Q: What surface of the target does the nanobody cover at the start?

A: The target is the peptide methionine sulfoxide reductase MsrB. The nanobody covers a loop of prolines, threonine and phenylalanine, plus a nearby patch with more prolines. All structures and outcomes here come from computational prediction, and real binding may differ.

Q: These are the sequences, each numbered sequentially rather than by an antibody scheme.

Target: MGNSENGGAGAARHPGYDLAPPGDAQRAALVDALSEEERRVLLHHGTEAPFCGVFLDNKHEGTYCCRLCGLPLFRSSAKFDSGTGWPSFFAPFDPAHVRRLHDRSHGMERTEIVCARCGSHLGHVFPDGPPPTFERHCLNSVSLSFVDRGAPWPDPLRRGGAEAASAD

Starting nanobody: QVQLVESGGGLVQAGGSLRLSCAASGSTISIYNLGWYRQAPGKERELVAAINRGGSRTYYADSVKGRFTISRDNAKNTVYLQMNSLKPEDTAVYYCAAYDPETQTLYWGQGTQVTVSS

The two are predicted to dock like this:
């Protein structure tokens, strides 16, 4: 993050990405293509087993996108080794791409994070991460797909624009 | 929107001390995580020290632990970096940074030069 570019403006903080949710038919088709484990996590708030996720040790440069709708969610440059057995990021790709929800289940206060566009469950954010955020966004690998630097963005919603551009 | 202005840099002899200040305007620093970064010629900007908005947690790069101390004074709207036992490898431009956890935006100052002579 280079400078004090206006990150606090309303809902349109990410020109070129359309955050409208997928329509019902389009969403159903995307869900139909998921594995049973992916549905358990993305749709039903499941958690993958620790140290089993494919992106835990991924060191490639690129972007982690929503497995269902393709929205960019985390950059490899924000990834860090947390020792927890799940891939961890100190900041999202764009704050508007991740939505935070309070989770008070089981007597715990946790903050669930979901894809802001399609609502898919991603994991949780904790206040124990490294600077500059002091936050740890703890993700399920099955909630993500990875796009190598320079590769075209996935566009499963067929929306064009920034979603047709190459990943930086 | 916060504006950050660093001061207190200069030329100092190895083993000496400097205190950098970063004055904020346009917003109170009480809402930000604060940090100091540095960039030597030909190198990438690196995080040196950070303090969260509540003041309960700090971070220091291994190269400065025990020598540098970050602090915040919300009443003066200022963040400080006390640099002791300075070494020539501490020579760099030092930047103040403010991270807003609500908007997840990182703001930067213009930088101040620190030069440590042997």

Every mutation is in the nanobody, and each trial is compared with the baseline, the best design so far. The first is R57→M in CDR2, where the arginine rests against target F134. What is the binding consequence?

A: None is predicted, so the baseline stays. The pose shifts, but methionine still lies against F134. A long, partly nonpolar side chain seems enough for that contact, with or without a charge.

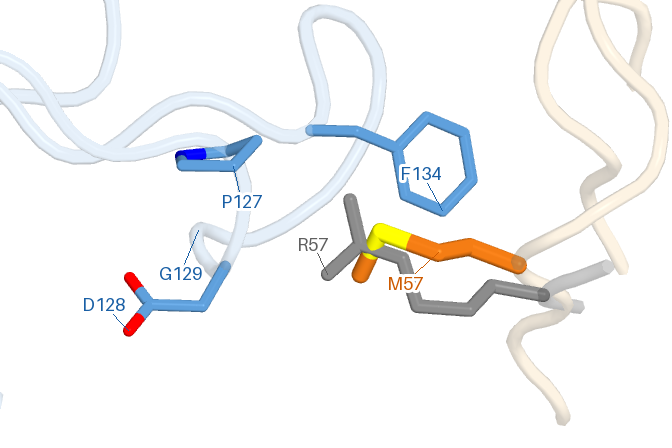
R57→M near target D128 and F134, with the old side chain gray, the new one orange and target residues blue. Throughout, dashed lines are the polar contacts of just the one model drawn; a bond that most other predictions lack is treated as absent in the text.

Q: N33 in CDR1 hydrogen-bonds to the backbone of target P132 and T133 and touches F134. How does N33→K change affinity?

A: It probably lowers it sharply, and N33 stays. No reliable pose emerges. A long, charged lysine may be hard to accommodate so close to the loop's backbone and aromatic ring.

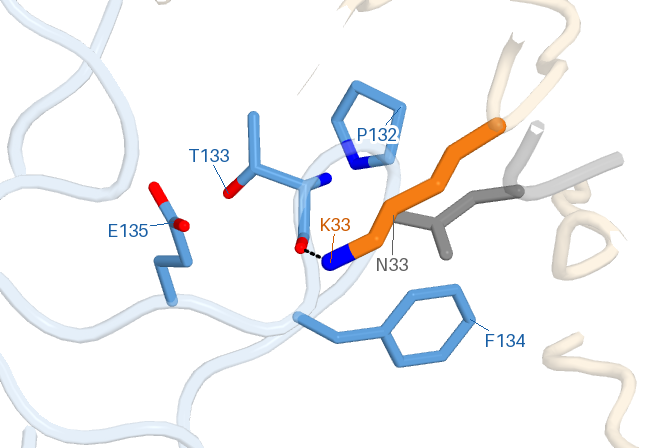
N33→K beside target P132, T133 and F134.

Q: N33→P replaces the same hydrogen-bonding asparagine. Is this a worse binder than the baseline?

A: No, it is predicted to bind better and becomes the baseline. Proline gives up the hydrogen bonds but keeps contact with target F134. The pose shifts: nanobody Y59 also reaches F134, and nanobody Q104 trades packing on target P92 for hydrogen bonds to the backbone of P92 and F93. A compact, nonpolar ring may let the surfaces settle together more closely.

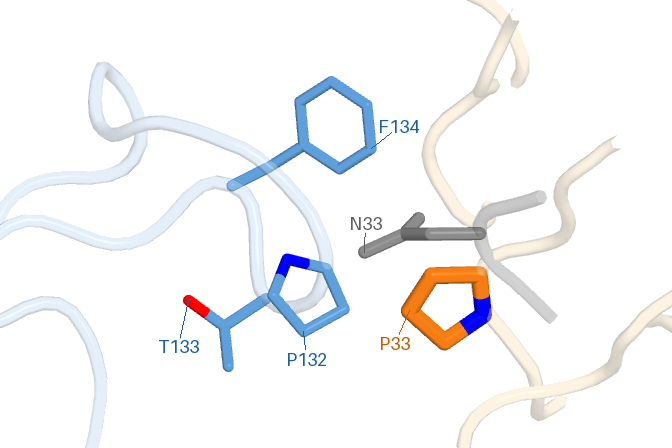
N33→P beside target P132, T133 and F134.

Q: P33 now sits against target F134. Which binds more tightly, the P33→D variant or the baseline?

A: The baseline, by a wide predicted margin. The variant has no dependable placement on the target. Both charges fare poorly here, suggesting that shedding water from a charged group beside F134 costs too much.

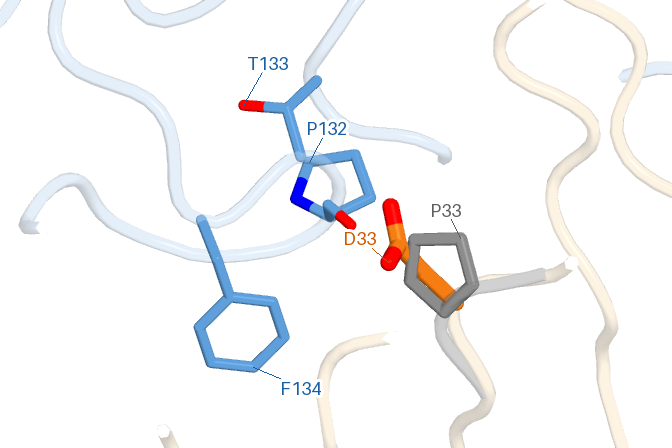
P33→D laid onto the earlier pose, with target P132, T133 and F134.

Q: P101 in CDR3 only grazes target P95. Does P101→L weaken the nanobody's hold?

A: No, the predicted hold is firmer, and L101 is carried forward. The pose shifts and leucine packs against target T133. Its greater reach probably adds nonpolar contact, and removing proline may also free the CDR3 backbone.

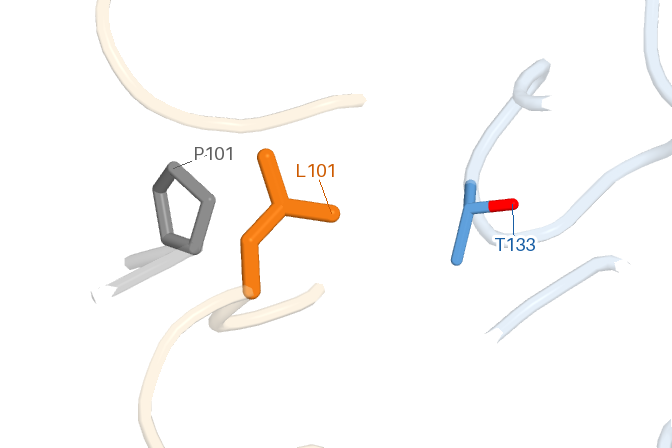
P101→L with target T133.

Q: Next is A50→T/R57→L/L101→F. In this baseline, A50 in CDR2 touches target F134, R57 contacts D128 and F134 and hydrogen-bonds to the D128 backbone, and L101 meets T133. What is the consequence?

A: A large predicted decline, so none is kept. T50 touches target P131 and F134, and F101 touches T133 and E135. However, L57 retains only F134, and nanobody Y59 loses that ring. Extra bulk may disturb the fit, but this trial cannot single out one mutation.

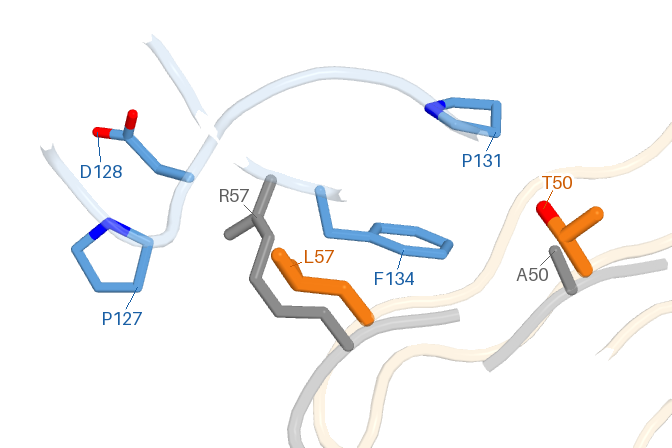
R57→L and A50→T with target D128, P131 and F134.

Q: In CDR2, I51 brushes target F134 and R53 brushes E135. In CDR3, Q104 bonds to the backbone of target P92 and F93 and rests on P95. How does I51→M/R53→F/Q104→V change affinity?

A: It probably lowers it greatly, and the baseline stands. The complex has no trustworthy pose. Valine cannot make glutamine's side-chain hydrogen bonds, a plausible cost, though the two CDR2 mutations could also contribute.

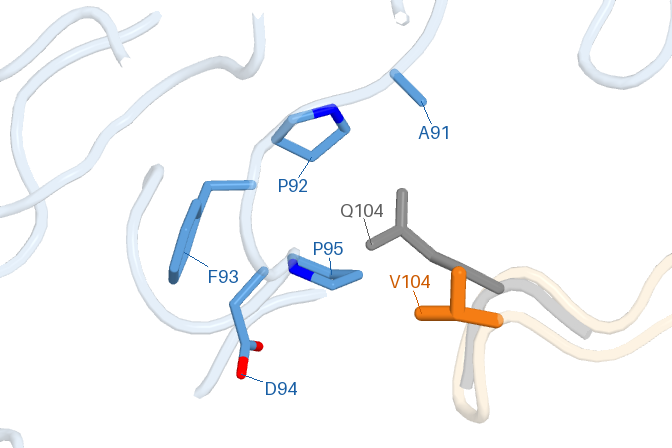
Q104→V laid onto the earlier pose, with target P92, F93 and P95.

Q: E102 in CDR3 makes only glancing contact with target P95. Is the nanobody a worse binder after E102→S?

A: Yes, it is predicted to bind worse, so E102 stays. The pose shifts, yet serine grazes P95 much as glutamate does. The contacts do not explain the loss.

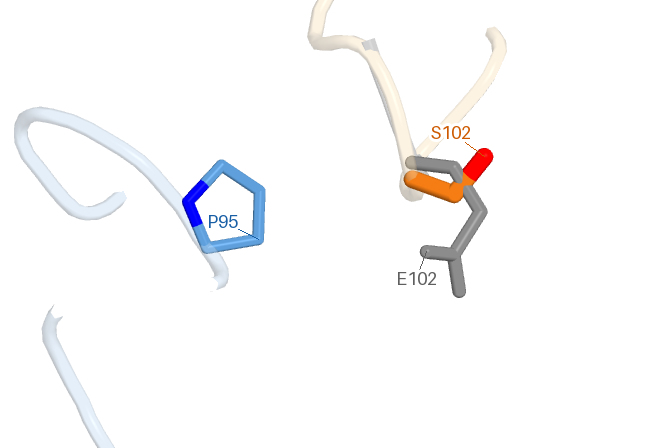
E102→S near target P95, with the old nanobody laid onto the new pose.

Q: I51 skims target F134, Y59 in CDR2 lies on P131 and F134, and Y99 in CDR3 lies on P132 and T133. Which binds more tightly, I51→L/Y59→R/Y99→N or the baseline?

A: The baseline is predicted to be far tighter, and the variant finds no convincing pose. Aromatic rings pack well against prolines, so removing both tyrosines plausibly strips support from the target loop. The individual effects cannot be separated.

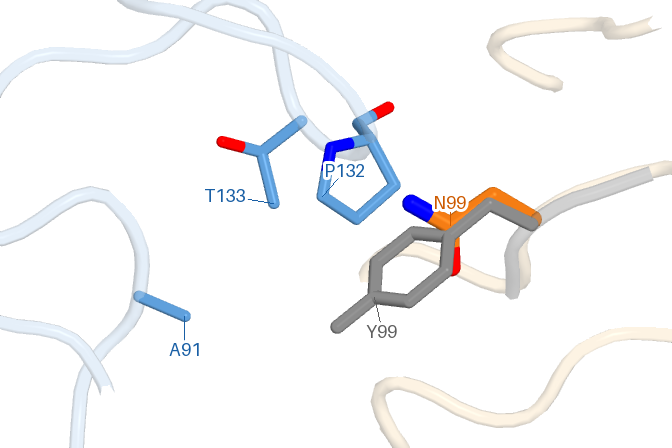
Y99→N laid onto the earlier pose, with target A91, P132 and T133.

Q: Does R57→L alone reduce the hold? The arginine contacts target D128 and F134 and bonds to the D128 backbone.

A: No, the predicted hold is about the same, and R57 stays. Leucine keeps both packing contacts without the hydrogen bond, so that bond seems dispensable. The earlier decline with A50→T/R57→L/L101→F therefore probably involves one or both of the other mutations.

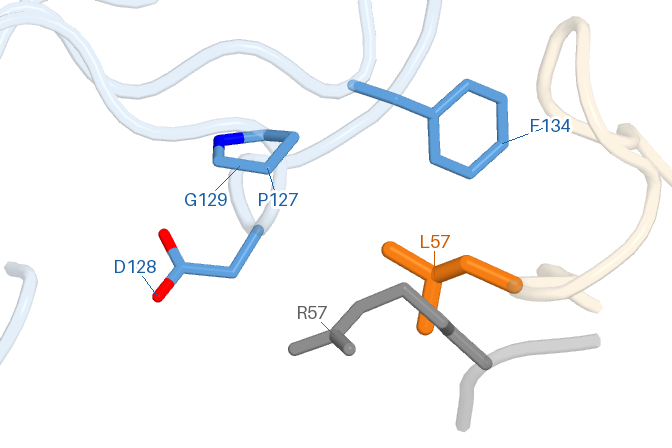
R57→L near target D128 and F134.

Q: Y99→I replaces the ring covering target P132 and T133. What is the binding consequence?

A: A steep predicted decline, with no reliable pose, so Y99 stays. Isoleucine is nonpolar but shorter and branched. Hydrophobicity alone appears insufficient, and tyrosine's flat face, reach or hydroxyl may be needed.

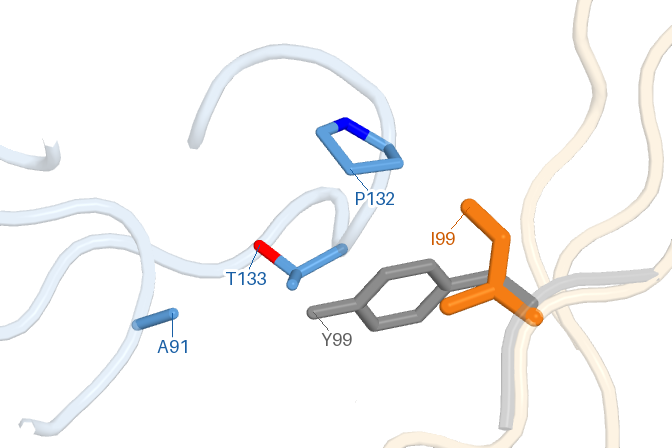
Y99→I laid onto the earlier pose, with target A91, P132 and T133.

Q: The methyl group of A50 touches target F134. How does A50→V change affinity?

A: It probably lowers it a great deal, and A50 stays. The nanobody can no longer be placed with confidence. Valine's two extra carbons likely crowd the space beside F134, which would also fit the poor result of the combination containing similarly shaped threonine.

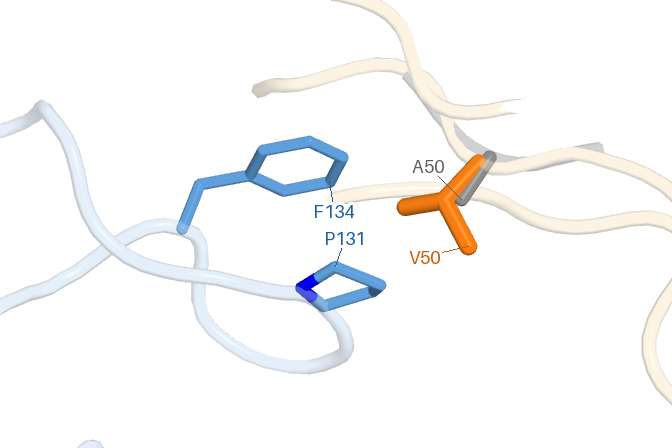
A50→V laid onto the earlier pose, with target P131 and F134.

Q: N52 in CDR2 also borders target F134. Is the nanobody a worse binder after N52→I?

A: Yes, it is predicted to be much worse, so N52 stays. Isoleucine still meets F134, and nanobody R57 even gains a hydrogen bond to the target G129 backbone. These contacts leave the decline unexplained. Asparagine may help shape CDR2 in a way a branched side chain cannot.

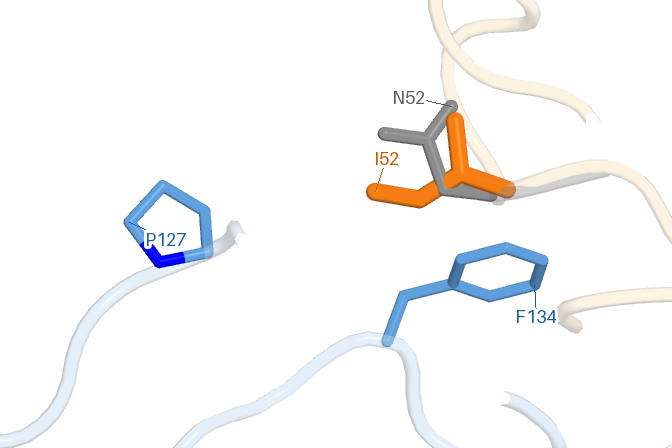
N52→I with target P127 and F134.

Q: A50 touches target F134, Y59 covers P131 and F134, and Y99 covers P132 and T133. Which binds more tightly, A50→K/Y59→D/Y99→F or the baseline?

A: The baseline, by a large predicted margin. The variant yields no dependable pose. Two new charges against a nonpolar loop are a likely cause, so this says little about whether phenylalanine alone could replace Y99.

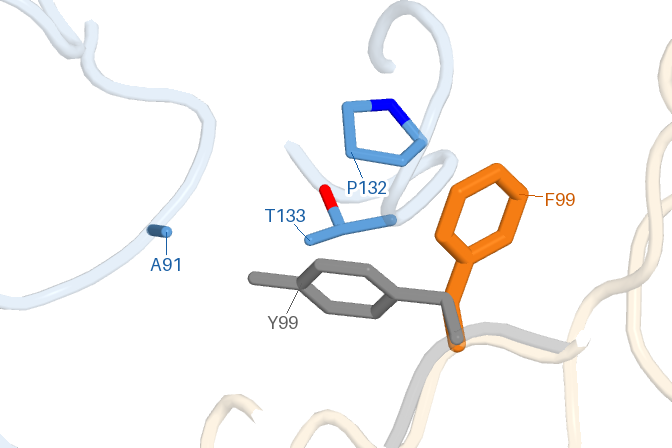
Y99→F laid onto the earlier pose, with target A91, P132 and T133.

Q: S56 in CDR2 and L106 in CDR3 have no consistent target contact, while Q104 bonds to the backbone of target P92 and F93 and touches P95. Does S56→T/Q104→N/L106→I reduce the hold?

A: No, the predicted hold becomes firmer, and all three enter the baseline. The pose shifts and CDR3 engages the target's N-terminal segment. N104 keeps the P92 bond and P95 contact, loses the F93 bond, and forms a backbone-to-backbone hydrogen bond with target G7. I106 pairs its backbone with target E5 and packs on G7. L101 adds contact with target E135, while T56 still makes no lasting contact.

The backbone bonds suggest strand-like pairing, which a β-branched residue such as isoleucine tends to favor. Still, no single mutation can take the credit.

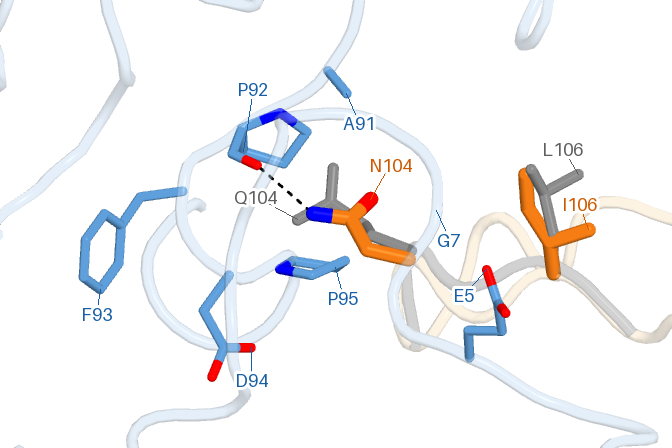
Q104→N and L106→I with target E5, G7, P92 and P95, the old nanobody laid onto the new pose.

Q: I51 grazes target F134, N104 bonds to G7 and P92 and touches P95, and Y107 in CDR3 rests on target S4. What is the consequence of I51→L/N104→H/Y107→S?

A: A large predicted decline, so the baseline is retained. L51 still just brushes F134. H104 packs on target P92 and P95 but makes neither hydrogen bond, and S107 loses S4. Weaker attachment to the N-terminal segment is a plausible cause, although the mutations are not tested separately.

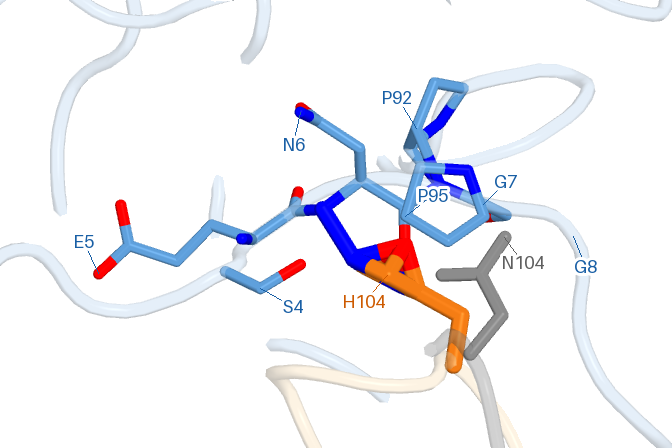
N104→H with target G7, P92 and P95.

Q: Which design is best overall?

A: The one carrying N33→P/S56→T/P101→L/Q104→N/L106→I. It is predicted to bind far better than the start, with a confidently modelled interface.

Final nanobody: QVQLVESGGGLVQAGGSLRLSCAASGSTISIYPLGWYRQAPGKERELVAAINRGGTRTYYADSVKGRFTISRDNAKNTVYLQMNSLKPEDTAVYYCAAYDLETNTIYWGQGTQVTVSS

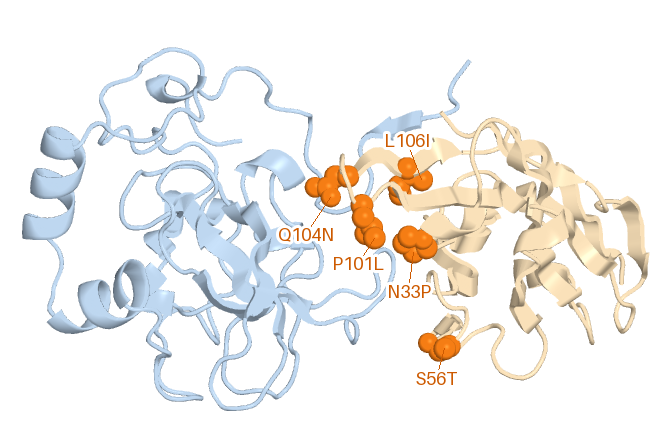
The final complex, with the target pale blue, the nanobody pale orange and side chains that differ from the start as orange spheres.

Q: What does this target want from a binder?

A: The predictions favor a close, mostly uncharged fit around target P131 to F134. On the nanobody, that means compact P33, small A50 and N52 around F134, with L47 and Y59 on P131. They favor tyrosine at 99 over target P132 and T133, and leucine at 101 against T133 and E135. Position 57 is more forgiving, accepting arginine, methionine or leucine.

The favored design also grips the target's N-terminal segment. Nanobody N104, I106 and framework W108 make backbone bonds to target G7, E5 and N3 respectively, with Y107 on S4. The small, polar N104 also ties in target P92 and P95.

The predictions disfavor charge at nanobody position 33, extra bulk at 50, isoleucine at 52 or 99, and serine at 102. Combinations that replace Y59, or remove the hydrogen bonds at 104, also fare poorly, though the evidence for those individual positions is less direct.